# A helical minibinder against a Clostridium phage head closure protein

The surface covered by the binder was a stretch of strands and loops on a phage head closure protein from Clostridium. It ran from a patch of aromatic and aliphatic side chains, across a polar middle, to a loop bearing a tyrosine and a glutamate. The 79-residue minibinder laid two helices against it.

Target sequence: MNPGILNKKVSLLTFLEEKNEVEDTVLKLKEIKNKVYARIEPLRGKEYLENKKTEAEQIYKVTIRYRKGINTDMFIKYKDKLLNINTVINPYEANERLEIMCTQKVENNE

Starting binder: DREKLRRLFRMLRYAASLSNEVQSLLSDAEYIARYSGDEGDYEQAMYEIEELTKAKEVLEEIIKTLKEMMFKYIDMLNQ

Predicted starting complex, target first:
Amino acid sequence: MNPGILNKKVSLLTFLEEKNEVEDTVLKLKEIKNKVYARIEPLRGKEYLENKKTEAEQIYKVTIRYRKGINTDMFIKYKDKLLNINTVINPYEANERLEIMCTQKVENNE
Amino acid sequence: DREKLRRLFRMLRYAASLSNEVQSLLSDAEYIARYSGDEGDYEQAMYEIEELTKAKEVLEEIIKTLKEMMFKYIDMLNQ
């Protein structure tokens, strides 16, 4: 199996609870790890064509080196894109890499 | 409104945990289907793959919806 080159950098984000200045607990989306090297492969997306309002989802396969702690409640940030993590796959349970299936809504300029 | 956001977060955490368990079972079944020489094991594994894939797809939609709802509540509370 040829894993390809991990030549892009991404960040991992998750929702975390924090106390604000008056010690109330608030929930914020926080970057928990940056500079994670990845391969990013766009795959076939879905489009909804029945109405003039078109929303497309772009599907990405993001490959990184194996690490613990990545779950489907998280996000991947790549440049100015926030990718929703749908599935985390550890191929063959080999702990060599993770293949992360992600989606992003594509903003339409129309 | 903060209470609703916390409930959504808890639901998201539960759904993600359940999705991880389903994915683990799928990985196990896929391993058996690929490497088993026993026809009965293969047939059982294929059944599990088909049914667990349905469950995983539902969970993916639930998680996505919860994330979208959480963003909306966070935006409202940042007023």

All structures and binding changes here came from computer prediction, and none was measured in the lab. Each design added edits to the template, meaning the best binder up to that point. Edits always refer to the binder, and the target's residues are labelled as such.

## The hydrophobic patch and its rim

The first design combined F9Y, Y35H and M70R, and it was predicted to weaken binding sharply. F9 on helix 1 and M70 on helix 2 had both rested on target F15, while Y35 only grazed target Y92. The variant could not be placed reliably. A hydroxyl and a charge may have been unwelcome around that nonpolar ring.

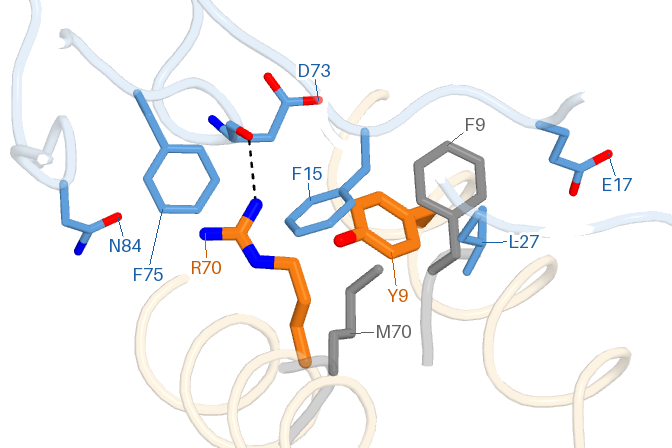
F9Y and M70R near target F15, E17 and L27, with old side chains in gray, new ones in orange and target residues in blue. Dashes in these pictures mark polar contacts in a single prediction; the discussion ignores those that don't recur across predictions.

R13K with D28H was predicted to strengthen binding, and this design became the template. Both sat on helix 1. Lysine brushed target D73 as arginine had, position 28 made no lasting contact either way, and binder N20 lost its hydrogen bond to target N71. The contacts did not explain the gain.

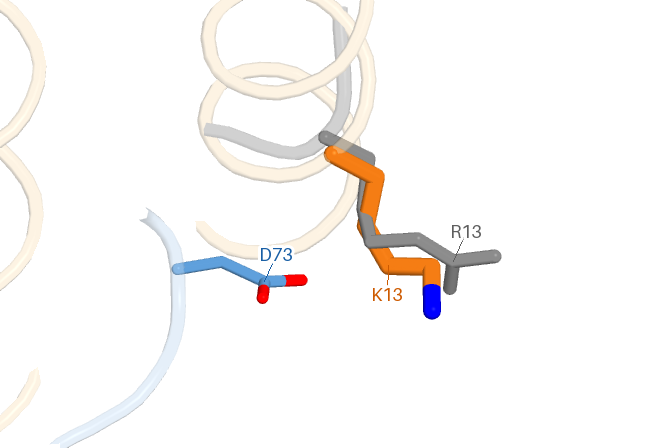
R13K beside target D73.

Next came A16G and K56A, which weakened predicted binding. A16 had nestled against target D73, whereas glycine only skimmed target T72. Position 56 lost its light touch on target T87, and binder E60 lost its hydrogen bond there. New polar contacts from binder K13 and S27 did not compensate. Glycine also tends to destabilize helices, which may have contributed.

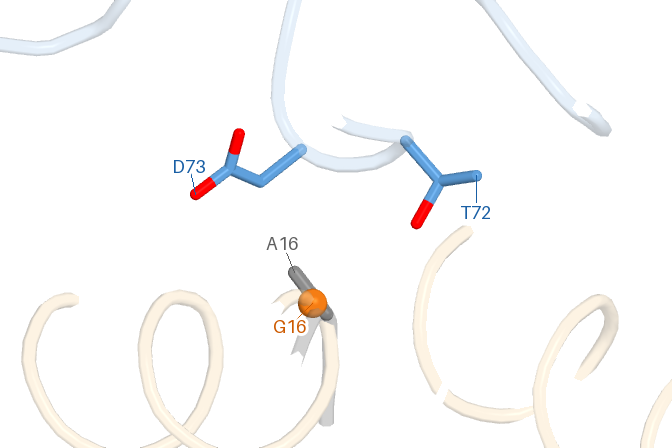
A16G near target T72 and D73.

Modelled binding also fell with K64E and M70L, both on helix 2. Leucine kept methionine's contact with target F15. K64, however, had formed a salt bridge with target E57, and glutamate put a like charge in its place, making repulsion the likelier cause.

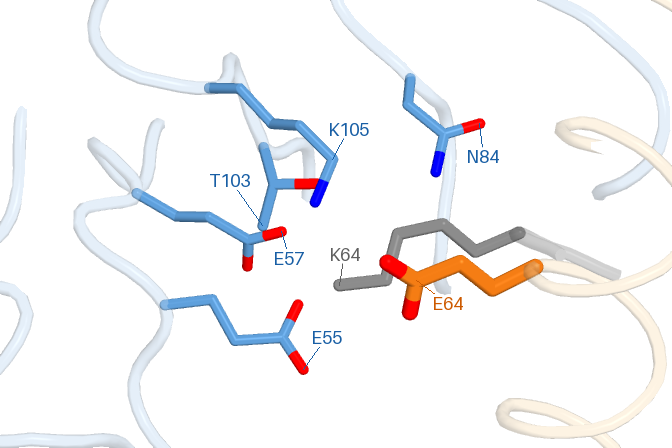
K64E among target E55, E57, N84, T103 and K105.

F9L and E61H left predicted binding essentially unchanged, so the template stayed. The smaller leucine hardly reached target F15, E17 and L27, and position 61 stayed clear of the target. Binder R6 gained a salt bridge to target E17 and binder K13 engaged target T14 and D73, perhaps offsetting the lost packing.

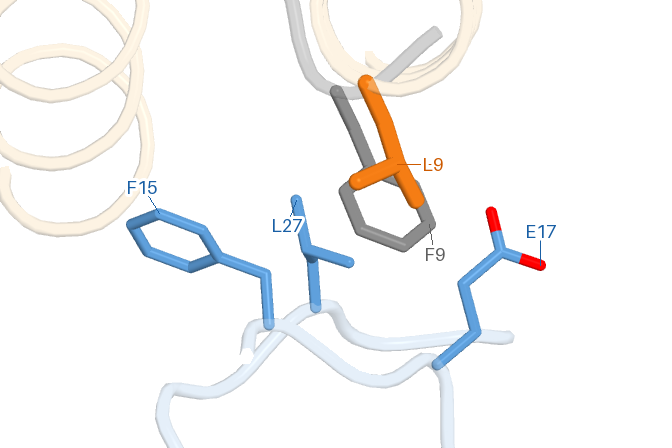
F9L facing target F15, E17 and L27.

The design carrying L5V, L12N and Y31R was predicted to weaken binding. Valine still met target L27, and arginine lay more closely against target Y92 than tyrosine had. But L12 had covered target F15 and D73, and asparagine kept only a faint contact with the latter. Losing that nonpolar cover probably outweighed the new contacts made by binder K13 and H28.

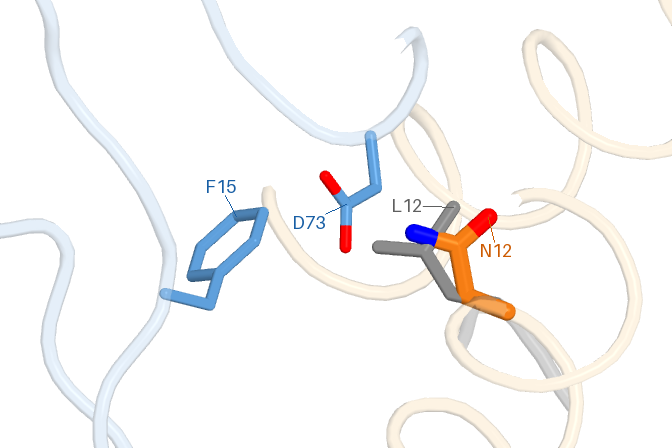
L12N beside target F15 and D73.

For R2M, L12Q and Q23S, the prediction was much weaker binding. No dependable complex emerged. R2 had lightly touched target T25 and V26, and Q23 had leaned on target T87. A polar residue had again replaced the leucine over target F15, though any of these edits could have contributed.

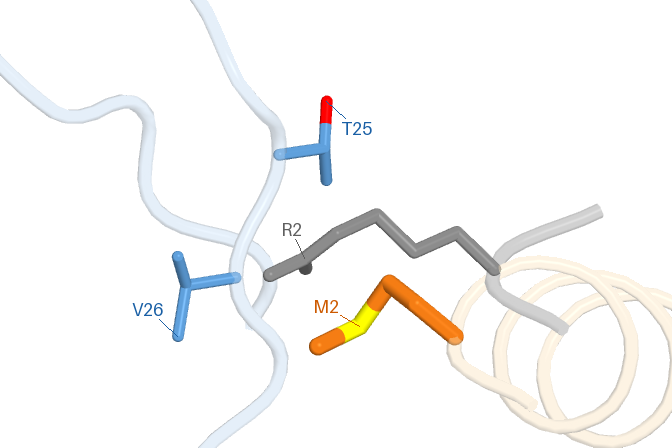
R2M near target T25 and V26.

## The polar middle and the tyrosine loop

Together, L12A, E61D and K67R brought a large predicted loss of binding. The binder's position became uncertain. Position 61 had no stable contact to lose, but alanine removed most of the side chain covering target F15. K67, on helix 2, had hydrogen-bonded to target N84 and to the backbone of target T72, M74 and I85. Arginine kept the charge, but its broad, flat tip may not have fitted a site suited to lysine's compact amine.

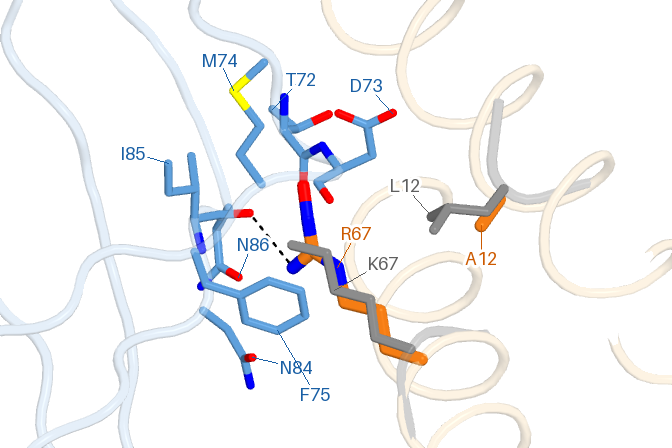
K67R and L12A, shown with target T72, D73, M74, F75, N84, I85 and N86.

R6Y and S27D strengthened predicted binding and were carried forward. Tyrosine settled against target E17, which arginine had scarcely reached. Further along helix 1, position 27 traded its contact with target E93 for packing and a backbone hydrogen bond at target N90, a natural role for a short acceptor like aspartate. Binder H28 now hydrogen-bonded to target E93. Either end could have supplied the gain, which came despite binder E68 approaching the like-charged target E57.

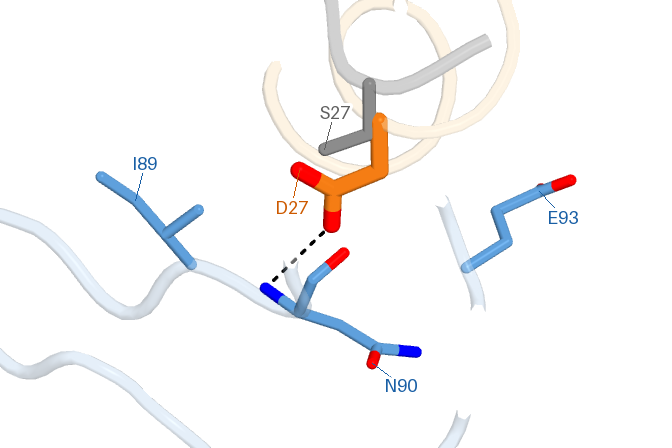
S27D beside target I89, N90 and E93.

## Around target F15 and along helix 1

R2K, L26I and F71L were predicted to strengthen binding, giving a new template. Lysine gave up arginine's salt bridge with target D24, and position 26 stayed off the interface. On helix 2, leucine retained target F15 and F75 but lost L29 in this model, while binder K56 came to rest on target T87. With contacts mostly lost, the reason for the improvement was unclear.

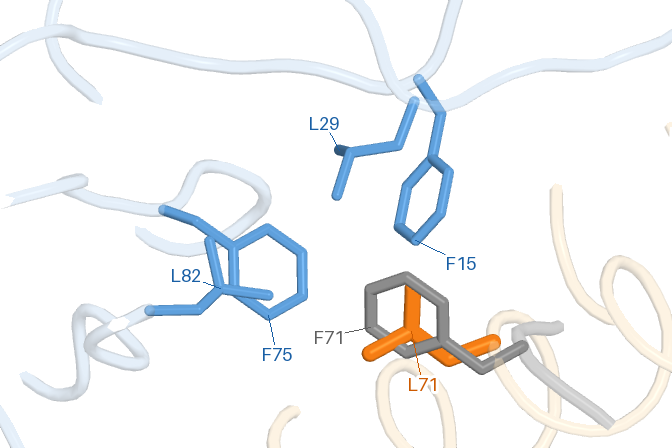
F71L among target F15, L29, F75 and L82.

With F9W, E30Y and K56R, modelled binding rose, and these edits joined the template. Tryptophan spanned target F15, E17 and L27, where phenylalanine in the preceding template had met only F15 and L27. Binder Y6 also gained a hydrogen bond to target E17. Positions 30 and 56 kept their respective partners, target Y92 and T87. Larger rings at 9 and 30 plausibly buried more surface, but no edit was tested alone.

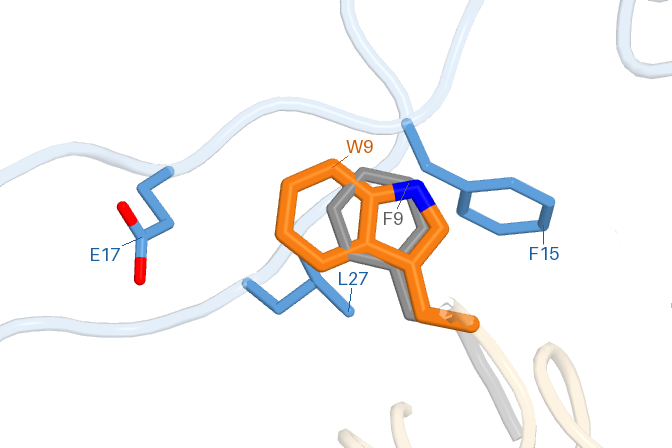
F9W against target F15, E17 and L27.

K2R plus S19M made no real difference to predicted binding and was not kept. Arginine preserved lysine's hydrogen bond to the backbone of target T25. Methionine reached target T72 better than serine had, but at target T87, binder Q23 lost its packing and binder E60 its hydrogen bond. The effects may have cancelled.

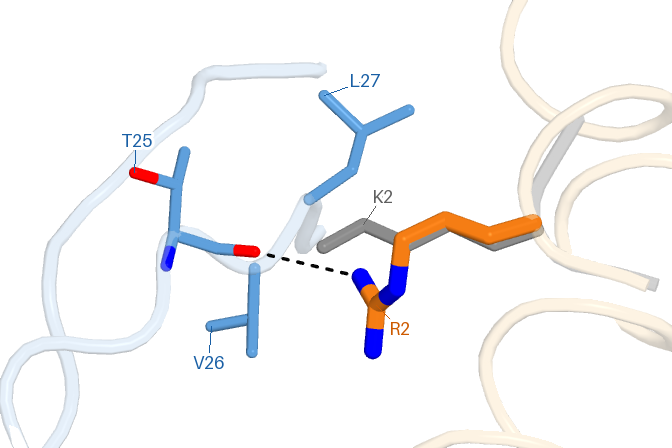
K2R near target T25, V26 and L27.

Predicted binding likewise held level with S19H and Y31A, leaving the template in place. Histidine lay against target T72 and T87 and hydrogen-bonded to the backbone of target N86, while binder Q23 again lost target T87. Alanine still touched target Y92. Extra contacts from position 19 thus came with no net benefit.

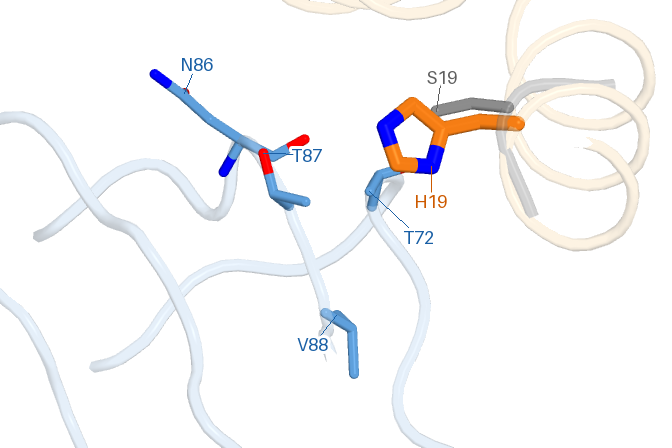
S19H among target T72, N86, T87 and V88.

A16K and H28N were predicted to weaken binding severely. Although lysine might have paired with target D73, it lost alanine's contact there and only grazed target T72. Asparagine dropped histidine's hydrogen bond and packing with target E93. Binder Q23 and D27 also lost contacts, suggesting that this stretch of helix 1 had shifted, perhaps because lysine was too long for the space.

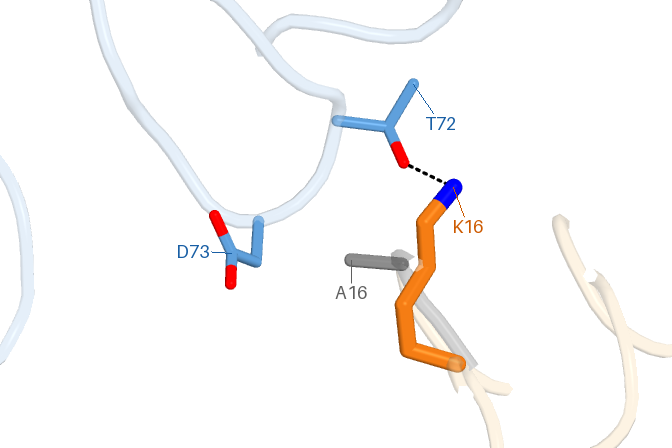
A16K near target T72 and D73.

## The face of helix 2

The combination of K2R, R34Y and K67I caused a steep drop in predicted binding. The model found no trustworthy arrangement. K2R had already appeared in a neutral design, which shifted suspicion to R34, resting on target Y92, and especially K67. Isoleucine had no side-chain donor to replace lysine's hydrogen bonds.

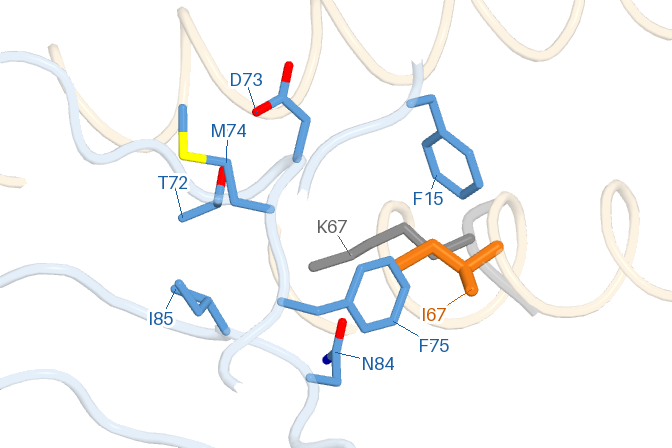
K67I laid onto the earlier design's pose, with target F15, T72, D73, M74, F75, N84 and I85.

K64N, K67L and M70F, too, were expected to bind far more weakly than the template. Again the complex could not be modelled with confidence. Asparagine removed the charge that had paired with target E57, leucine removed the amine at 67, and phenylalanine put a rigid ring where flexible methionine had met target F15. Their separate costs could not be told apart.

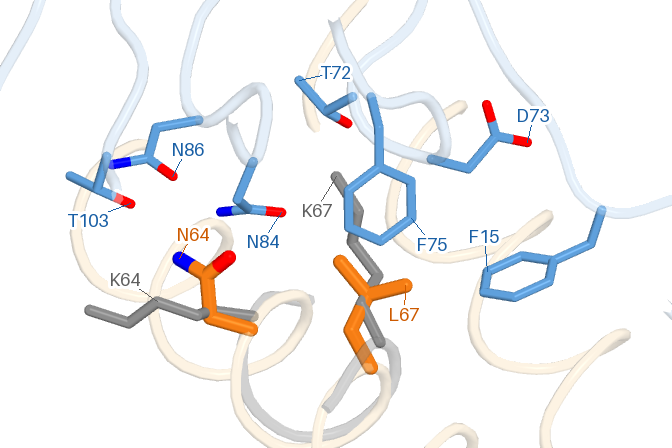
K67L and K64N laid onto the earlier design's pose, near target T72, D73, F75, N84 and N86.

After R56N and L71M, computed binding stayed about the same, and the template was retained. Asparagine lost arginine's contact with target T87, and binder Q23 lost target I89. Leucine had touched target F15, L29 and F75 in this template, and methionine kept the first two. Another sizeable nonpolar side chain therefore seemed acceptable at 71.

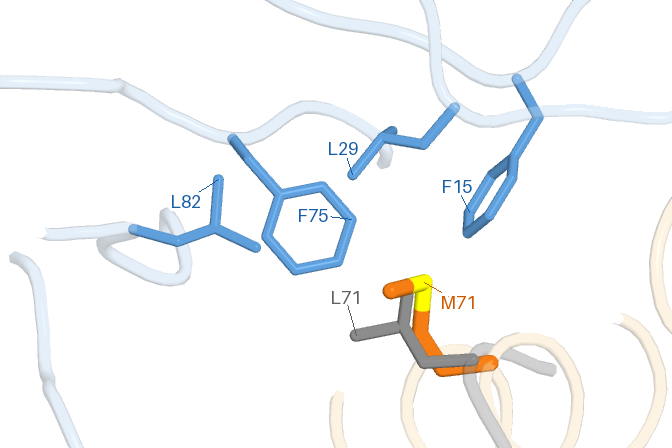
L71M among target F15, L29, F75 and L82.

K2V, E68P and L71A lowered predicted binding. Valine lost the hydrogen bond to the backbone of target T25. Proline removed a salt bridge with target K105 and may have distorted helix 2. Alanine hardly reached target F15 and left L29 and F75 uncovered. Each offered a plausible share of the loss.

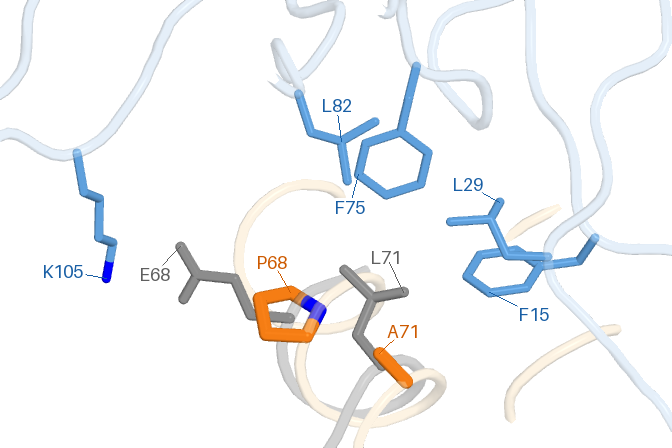
L71A and E68P, shown with target F15, L29, F75, L82 and K105.

## What the target asked of a binder

The best design was the template established by F9W, E30Y and K56R, which also carried R13K, D28H, R6Y, S27D, R2K, L26I and F71L. It was predicted to bind far more strongly than the starting binder, with a confidently modelled interface.

Final binder: DKEKLYRLWRMLKYAASLSNEVQSLIDHAYYIARYSGDEGDYEQAMYEIEELTKAREVLEEIIKTLKEMMLKYIDMLNQ

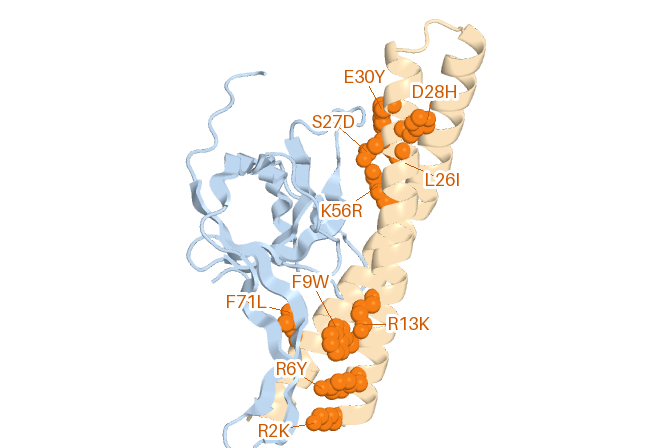
The final complex, with the target in pale blue, the binder in pale orange and side chains that differ from the start as orange spheres.

Because edits came in groups, the preferences at single positions remained inferences. The predictions favored nonpolar cover around target F15, supplied by binder W9, L12, M70, L71 and I74. Positions 9 and 71 allowed some variety among sizeable hydrophobic residues, whereas every design that replaced L12 or M70 fared worse.

In the polar middle, the predictions favored lysine at binder 67, bonded to the target's backbone, and every design that replaced it lost heavily, even with arginine. They also favored alanine at 16 against target D73 and a positive charge at 64 opposite target E57. At the ends of the interface, the preferred binder had Y6 against target E17, D27 at target N90, H28 at target E93 and Y30 against target Y92.

The changes to avoid, by these predictions, were polar or small residues at binder 12, glycine or lysine at 16, an acid at 64, proline at 68 together with alanine at 71, and above all the loss of the lysine at 67.